User: How can a small binder grip a surface made mostly of loops, where exposed backbone, histidines and cysteines mingle with charged and nonpolar side chains? The target is a bacterial Rieske (2Fe-2S) protein, and the binder has 92 residues.

Target: MNNDSSPEKPASRRQFLQGAGAVGGALILGRAASAQTALNQNAPTENVLKLDEHPDLQKVGGFEIVLVGAEKVIVAHTEAGFVACSAICPHRNCEVEYRASDKQFVCPCHNSRFDEKGKVLRGPAKTDLKPFDAATALLIKPATAPKSA

Starting binder: MSLQERADEVISLLEEHGFEAELVAGPVVYEGRTKVHLEIELPSPEAARDAADVLRSLSDFVELIGGPDDDDPNYENPKFPNEVHADVYELQ

Predicted structure:
């Protein structure tokens, strides 16, 4: 992962939510599901991101592109929390990035711009980024032996 | 001539014809070619054809986006009606 210059996770010390009573964070990413939509899907419409494995998402201003089903989804940690939308610019399908200094998603191909909710701010894109939900959740794992460092 | 310098010449040409233009993105590799992206402000939405005409002779390395020669029947953006775009590609 390279959405900043620091690729290494704070690794083995956390071993992600280890120990009895340990609590960590996760993001559940998915399309806004209705009961009808969920019943008609053959593939998962969600992805669960363990935040300990995604240190750049722990920082305000960080972002990452992941798959939810077959769709590329950009997740950004904004000052107001986590947001998610399609990573695919509706103009010509380039991947957008999050620019924290502008609080915008920006397509590098043609500079279409979108606010933190994915609403189009500047063309050539004419429509919003497809919305996704990003819900925080607590993960409580059964205790396992941690890897010694 | 660098891609930046060529973009500056395209911007100067557009400004000579009454359009404000700015390099707003790139360089980036797009479909195998390196390019930069210009944003063009029109004095009115109706001027999009005039901007296209200015750039038509440069079609070997400039692609106008969101103008009338774009085959998109909805090339106008109701939120940004005075805005069109251009890609300036490396020479070839």
């Amino acid at each position: 992962m390279n959405n900043d210059s620091s690729p290494e996770k704070p690794a083995s010390r956390r071993q992600f939510l280890q120990g009895a009573g340990a609590v960590g964070g996760a993001l559940i990413l998915g399309r806004a599901a209705s009961a009808q939509t969920a019943l008609n899907q053959n593939a998962p419409t969600e992805n669960v991101l363990k935040l300990d494995e995604h240190p750049d998402l722990q920082k305000v201003g960080g972002f990452e592109i992941v798959l939810v089903g077959a769709e590329k989804v950009i997740v950004a940690h904004t000052e107001a929390g986590f947001v998610a939308c399609s990573a695919i610019c509706p103009h010509r399908n380039c991947e957008v990035e999050y620019r924290a200094s502008d609080k915008q998603f920006v397509c590098p191909c043609h500079n279409s711009r979108f606010d933190e909710k994915g609403k189009v701010l500047r063309g050539p894109a004419k429509t919003d980024l497809k919305p996704f939900d990003a819900a925080t959740a607590l993960l409580i794992k059964p205790a396992t032996a941690p890897k010694s460092a | 001539m660098s891609l930046q310098e060529r973009a500056d010449e395209v911007i100067s040409l557009l400004e000579e014809h009454g359009f404000e233009a700015e390099l707003v993105a790139g360089p980036v590799v797009y479909e195998g070619r390196t390019k930069v992206h210009l944003e063009i402000e029109l004095p009115s939405p109706e001027a999009a054809r005039d901007a296209a005409d200015v750039l038509r002779s440069l079609s070997d390395f400039v692609e106008l986006i969101g103008g009338p020669d774009d085959d998109d029947p909805n090339y106008e953006n109701p939120k940004f009606p005075n805005e069109v775009h251009a890609d300036v590609y490396e020479l070839q």

Expert: Polar groups buried there give up water and need new partners, while nonpolar groups need a close fit. All the structures and outcomes we discuss are computed predictions, with no experimental check. Each trial is compared with the parent sequence, meaning the best design so far.

User: The first trial makes D72N and N74D in a binder loop. Asp72 has no steady contact, and Asn74 has a backbone hydrogen bond with the target's Lys126. What happens?

Expert: Predicted binding is reduced, and the model cannot place the variant reliably. Moving the negative charge may disturb the loop, though either substitution could be responsible.

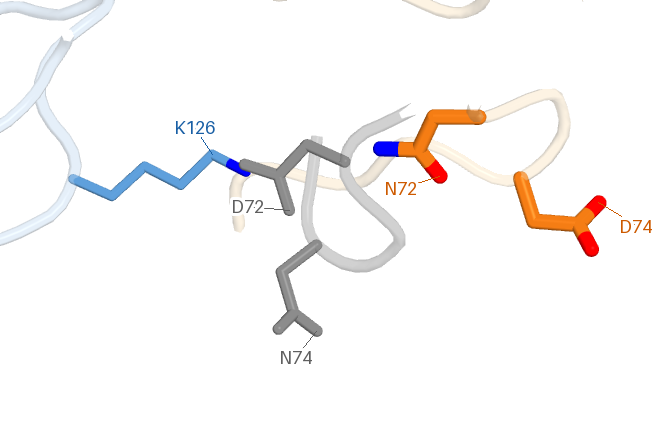
D72N and N74D overlaid on the parent pose near target Lys126, with old side chains gray, new ones orange and target residues blue. Each close-up shows one of several predicted models, with close polar atoms joined by dashes; the text goes by what most predictions agree on, which may be fewer bonds.

User: What about F80Y? The binder's loop residue Phe80 rests against target Leu121 and Arg122.

Expert: This variant is less likely to bind, by the model, and its position is uncertain. Tyrosine adds only a hydroxyl, which may lack room or a polar partner here.

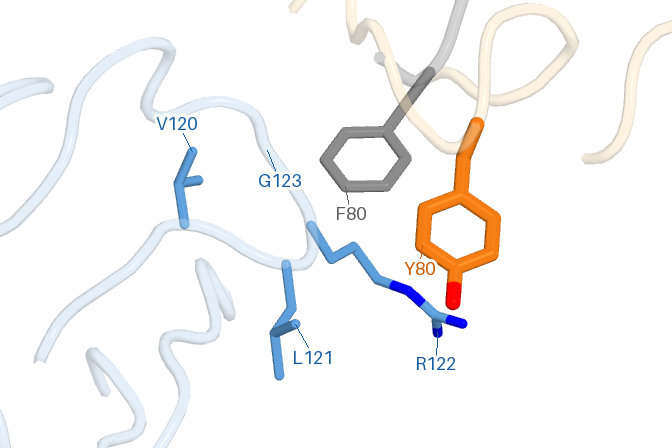
F80Y beside target Val120, Leu121, Arg122 and Gly123.

User: And I65S with D87Y, on neighbouring binder strands? Ile65 packs against the target's His110 and Pro124, and Asp87 hydrogen-bonds to His110.

Expert: The pair is predicted to be damaging, with no dependable arrangement of the complex. Serine offers less packing surface and tyrosine replaces a compact carboxylate with a bulky ring, so either could upset the fit around His110.

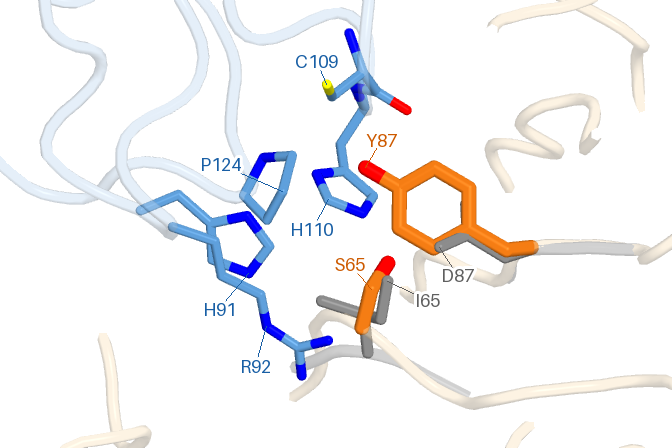
I65S and D87Y overlaid on the parent pose near target His91, His110 and Pro124.

User: V24T and E39Y also lie on binder strands. Val24 touches target Asn111, while Glu39 packs and forms a salt bridge with target Arg122. How do they fare?

Expert: Predicted binding is improved, and this becomes the parent sequence. Thr24 keeps valine's branched shape and its packing, and adds a hydrogen bond to Asn111. Tyr39 gives up the salt bridge but still lies against Arg122, and aromatic rings often suit arginine. Either could account for the gain.

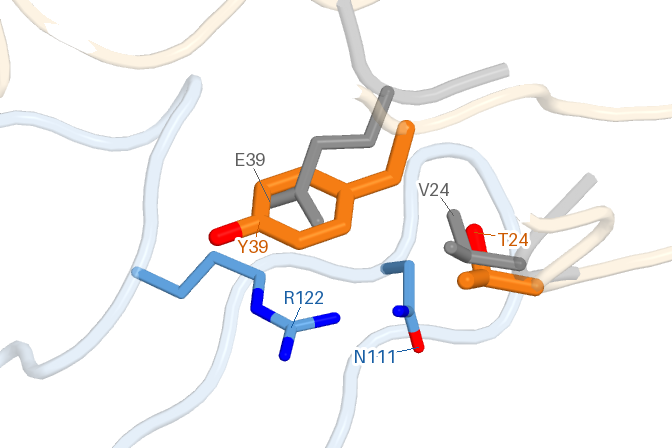
V24T and E39Y with target Asn111 and Arg122.

User: What do F80M and D87E do? The binder's Phe80 now covers target Val120 through Gly123, and Asp87 still bonds to His110.

Expert: The variant is much less likely to bind, by the model, which finds no convincing placement. Methionine lacks the flat ring and glutamate may overreach the histidine, but their effects cannot be separated.

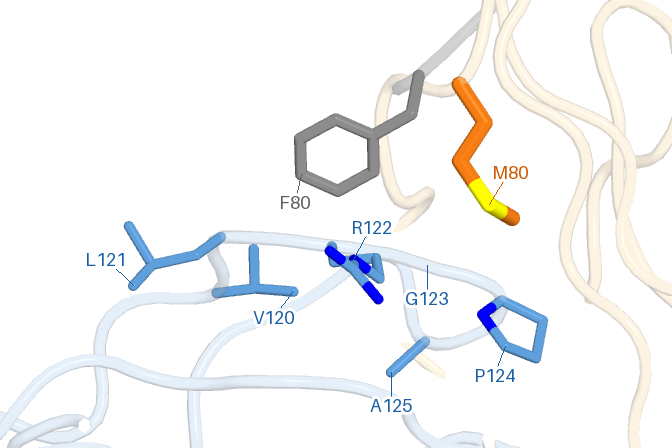
F80M overlaid on the parent pose along target Val120 to Ala125.

User: How about G66Y with F80E? The binder's strand residue Gly66 only grazes target Pro124, and Phe80 has the same broad contact.

Expert: Predicted binding is greatly reduced, and the geometry is unresolved. Glutamate would put a charge against a partly nonpolar patch, and tyrosine may crowd the space glycine leaves.

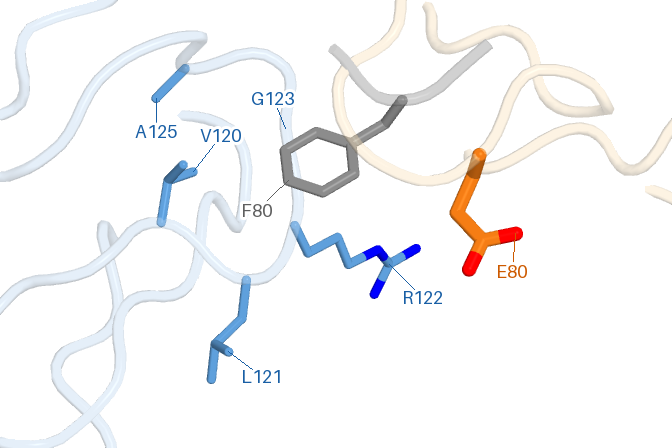
F80E near target Val120 to Gly123 and Ala125.

User: And D87A alone, at the binder aspartate that bonds to target His110?

Expert: It is predicted to be damaging, and no reliable complex emerges. Alanine cannot make that side-chain bond. Together with the tyrosine and glutamate variants, this suggests that His110 favors a short acidic partner.

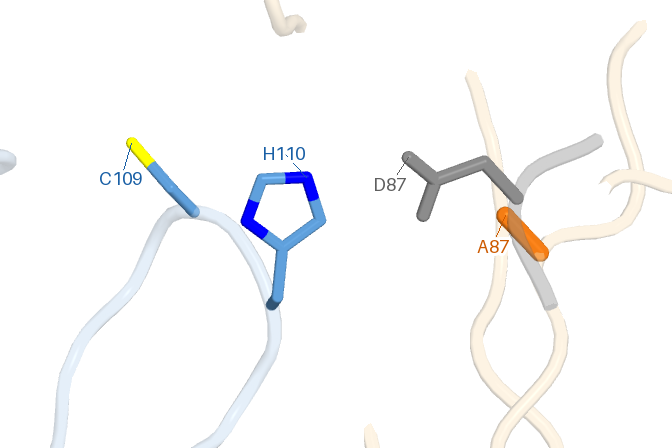
D87A beside target Cys109 and His110.

User: What of Y30F and E83L, both on binder strands? Tyr30 packs against target Cys94, Cys109 and His110. Glu83 touches target Arg122 and bonds to the Gly123 backbone.

Expert: Together they are predicted to be severely damaging, leaving the binder's placement in doubt. Leucine cannot reproduce the bond to Gly123, a plausible cause, though the lost tyrosine hydroxyl is not tested separately.

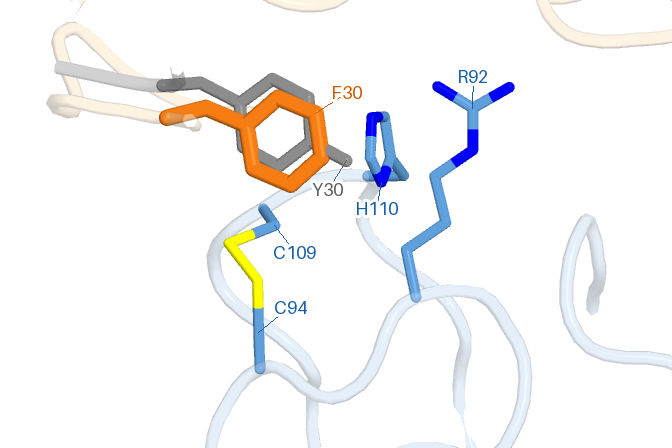
Y30F among target Arg92, Cys94, Cys109 and His110.

User: Suppose the binder takes T24A, K79Y and F80Y. Thr24 bonds to target Asn111, loop residue Lys79 leans on target Val120, and Phe80 lies alongside.

Expert: Predicted binding is sharply reduced, without a trustworthy structure. Alanine removes a hydrogen-bonding group and the loop gets bulkier. F80Y is already unfavorable alone in the starting design, but all three may contribute.

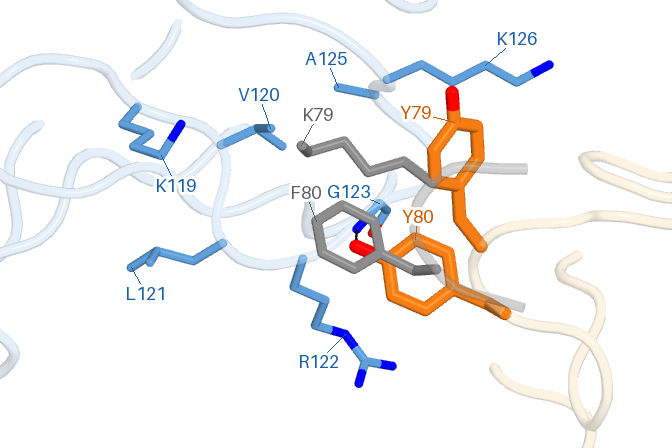
K79Y and F80Y near target Lys119 to Gly123, Ala125 and Lys126.

User: What about H37Y? From its binder strand, His37 packs on target His110 and hydrogen-bonds to that residue's backbone.

Expert: The variant is far less likely to bind, by the model, and has no well-defined docking position. Tyrosine's polar group sits farther out, so it probably cannot make the same bond in the same space.

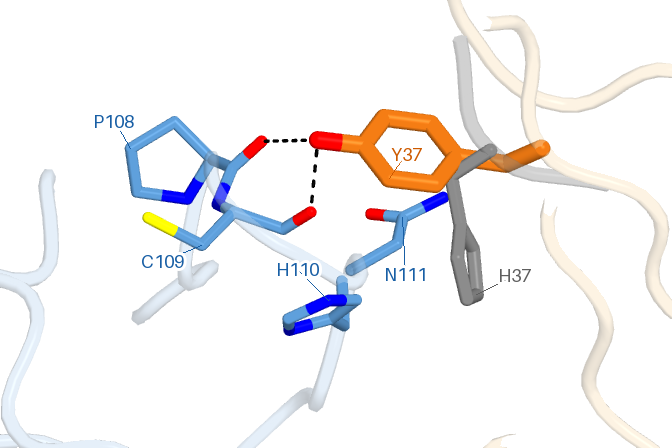
H37Y beside target Pro108 to Asn111.

User: On that same strand, Lys35 bonds to the backbone of target Cys109. What does K35H do?

Expert: It is predicted to be advantageous and joins the parent sequence. His35 preserves the bond and adds packing against target His110. The binder's Tyr30 also loses touch with Cys109 and gains a bond to the target's Arg92 backbone. A ring that both bonds and packs may suit this spot better than a flexible lysine.

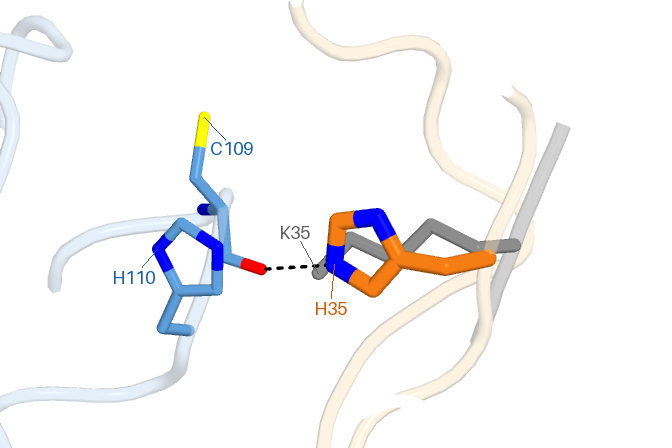
K35H with target Cys109 and His110.

User: And K79L, where the binder's lysine leans on target Val120?

Expert: Predicted binding is greatly reduced. Leu79 contacts target Lys126 instead of Val120, and the binder's Asn77 stops packing on Lys126. Lysine's long, unbranched chain may help position this loop, so a nonpolar neighbour need not call for leucine.

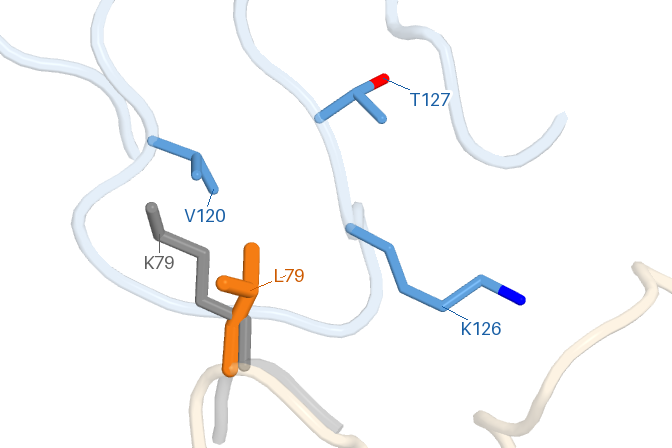
K79L near target Val120, Lys126 and Thr127.

User: How do I65Q, N74E and E76A fare together? The binder's Ile65 packs on target His110 and Pro124. In the binder loop, Asn74 now lacks a steady contact, and Glu76 has a backbone bond with target Lys126.

Expert: This design is more likely to bind, by the model, and all three carry forward. Gln65 packs against target His91 and hydrogen-bonds to it through both side chain and backbone. Glu74 just brushes target Arg92 and Lys126, while Ala76 keeps the backbone bond. Glutamine's reach and amide offer a likely explanation, although no variant isolates it.

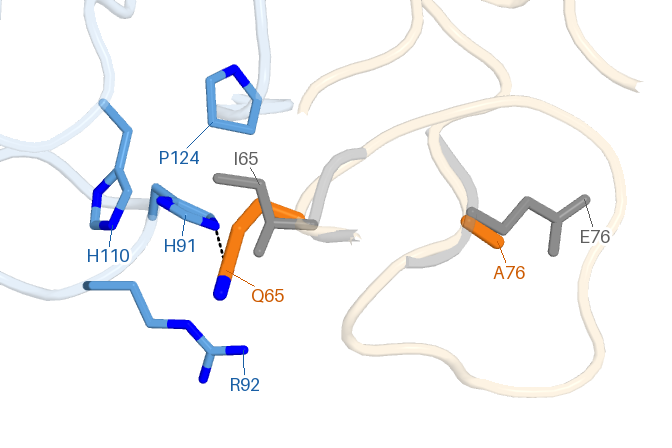
I65Q and E76A with target His91, Arg92, His110 and Pro124.

User: What about E74D with F80P? The binder's Glu74 has only those faint contacts, and Phe80 still spans target Val120 to Gly123.

Expert: The combination is predicted to be highly damaging, and the model settles on no clear complex. Proline removes the aromatic surface and constrains the backbone, though the shorter acid at 74 may also matter.

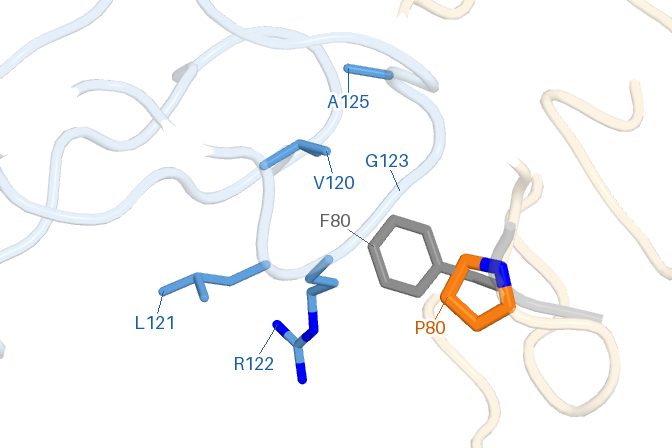
F80P overlaid on the parent pose near target Val120 to Gly123 and Ala125.

User: And E74S with E83R? Glu74 is again at the fringe, while the binder's Glu83 bonds to the target's Gly123 backbone.

Expert: Predicted binding is strongly reduced, with no credible orientation. Arginine replaces an acceptor with a positively charged donor near target Arg122. That fits the earlier result with leucine at 83, but both variants include a second substitution.

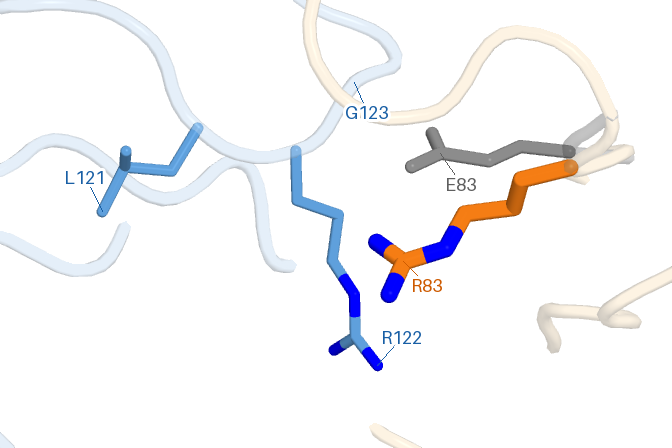
E83R overlaid on the parent pose beside target Leu121, Arg122 and Gly123.

User: What happens with S12A and Y30L? Ser12, in a binder helix, has no steady target contact. Tyr30 bonds to the target's Arg92 backbone and packs on Arg92, Cys94 and His110.

Expert: The pair is predicted to be advantageous and enters the parent sequence. Leu30 retains packing on Arg92 and Cys94, and the binder's Glu31 gains a salt bridge with Arg92. The smaller side chain may allow that pairing, so tyrosine's hydroxyl appears dispensable here. Ala12 stays off the interface but could help by stabilizing the helix.

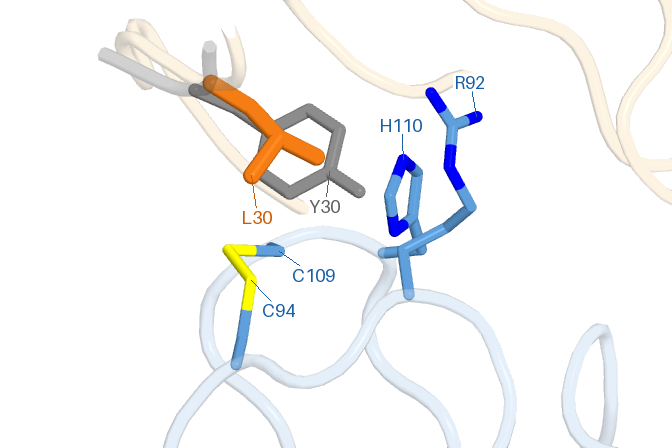
Y30L among target Arg92, Cys94, Cys109 and His110.

User: How about V28N and F80I? The binder's strand residue Val28 touches target Cys109, and Phe80 covers its usual stretch.

Expert: The variant is much less likely to bind, by the model. Asn28 adds bonds to the backbone of target Pro108 and Cys109, but Ile80 reaches only Leu121 and Arg122. The binder's Lys79 gains a salt bridge with target Asp128. Its Gln65 gains packing on Pro124 but loses a bond to Arg92, and its Asn77 loses one to the Pro124 backbone. The losses apparently outweigh the gains, perhaps because isoleucine covers less surface.

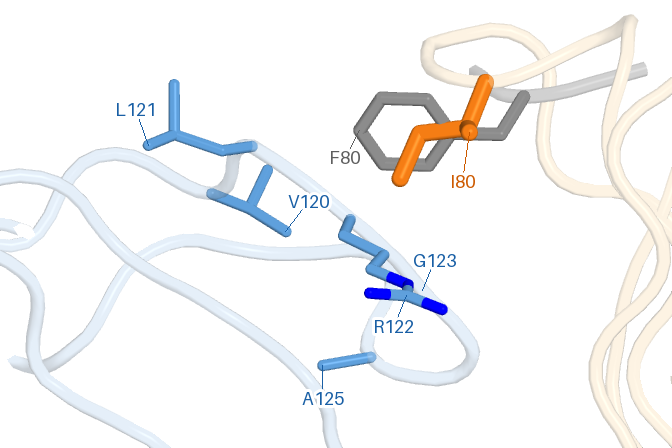
F80I near target Val120 to Gly123 and Ala125.

User: Which design comes out best, and what does this target want?

Expert: The best carries S12A, V24T, Y30L, K35H, E39Y, I65Q, N74E and E76A. Its predicted binding is greatly improved over the start, and its interface is modelled with confidence.

Final binder: MSLQERADEVIALLEEHGFEAELTAGPVVLEGRTHVHLYIELPSPEAARDAADVLRSLSDFVELQGGPDDDDPEYANPKFPNEVHADVYELQ

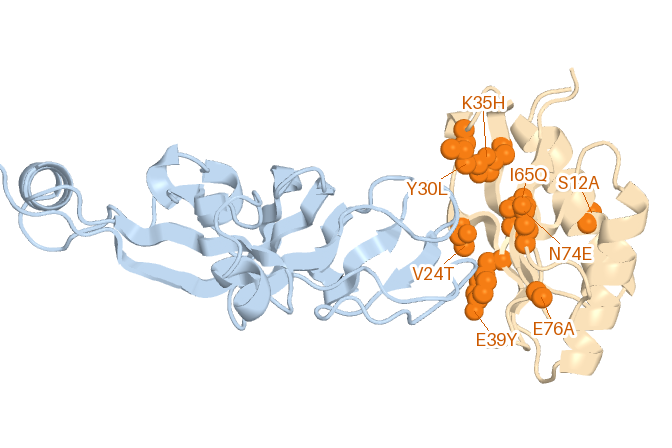
The whole final complex, with the target pale blue, the binder pale orange and side chains that differ from the start as orange spheres.

The predictions favor compact polar partners around the target's Cys109 and His110: histidines at binder positions 35 and 37 to bond with the backbone, and aspartate at 87 for His110. Along target Val120 to Gly123, they favor phenylalanine at binder position 80, flanked by lysine at 79 and glutamate at 83. Every variant that replaces Phe80 fares worse, although only tyrosine is tested alone.

With less certainty, since they arrive in combinations, they favor the binder's Thr24 at target Asn111, Tyr39 at Arg122, Gln65 at His91 and Arg92, and Leu30 at Arg92 and Cys94, with Glu31 supplying a salt bridge.

They argue against tyrosine at binder positions 37 or 80, leucine at 79, removing the acids at 83 or 87, and adding hydrogen bonds at the expense of existing packing.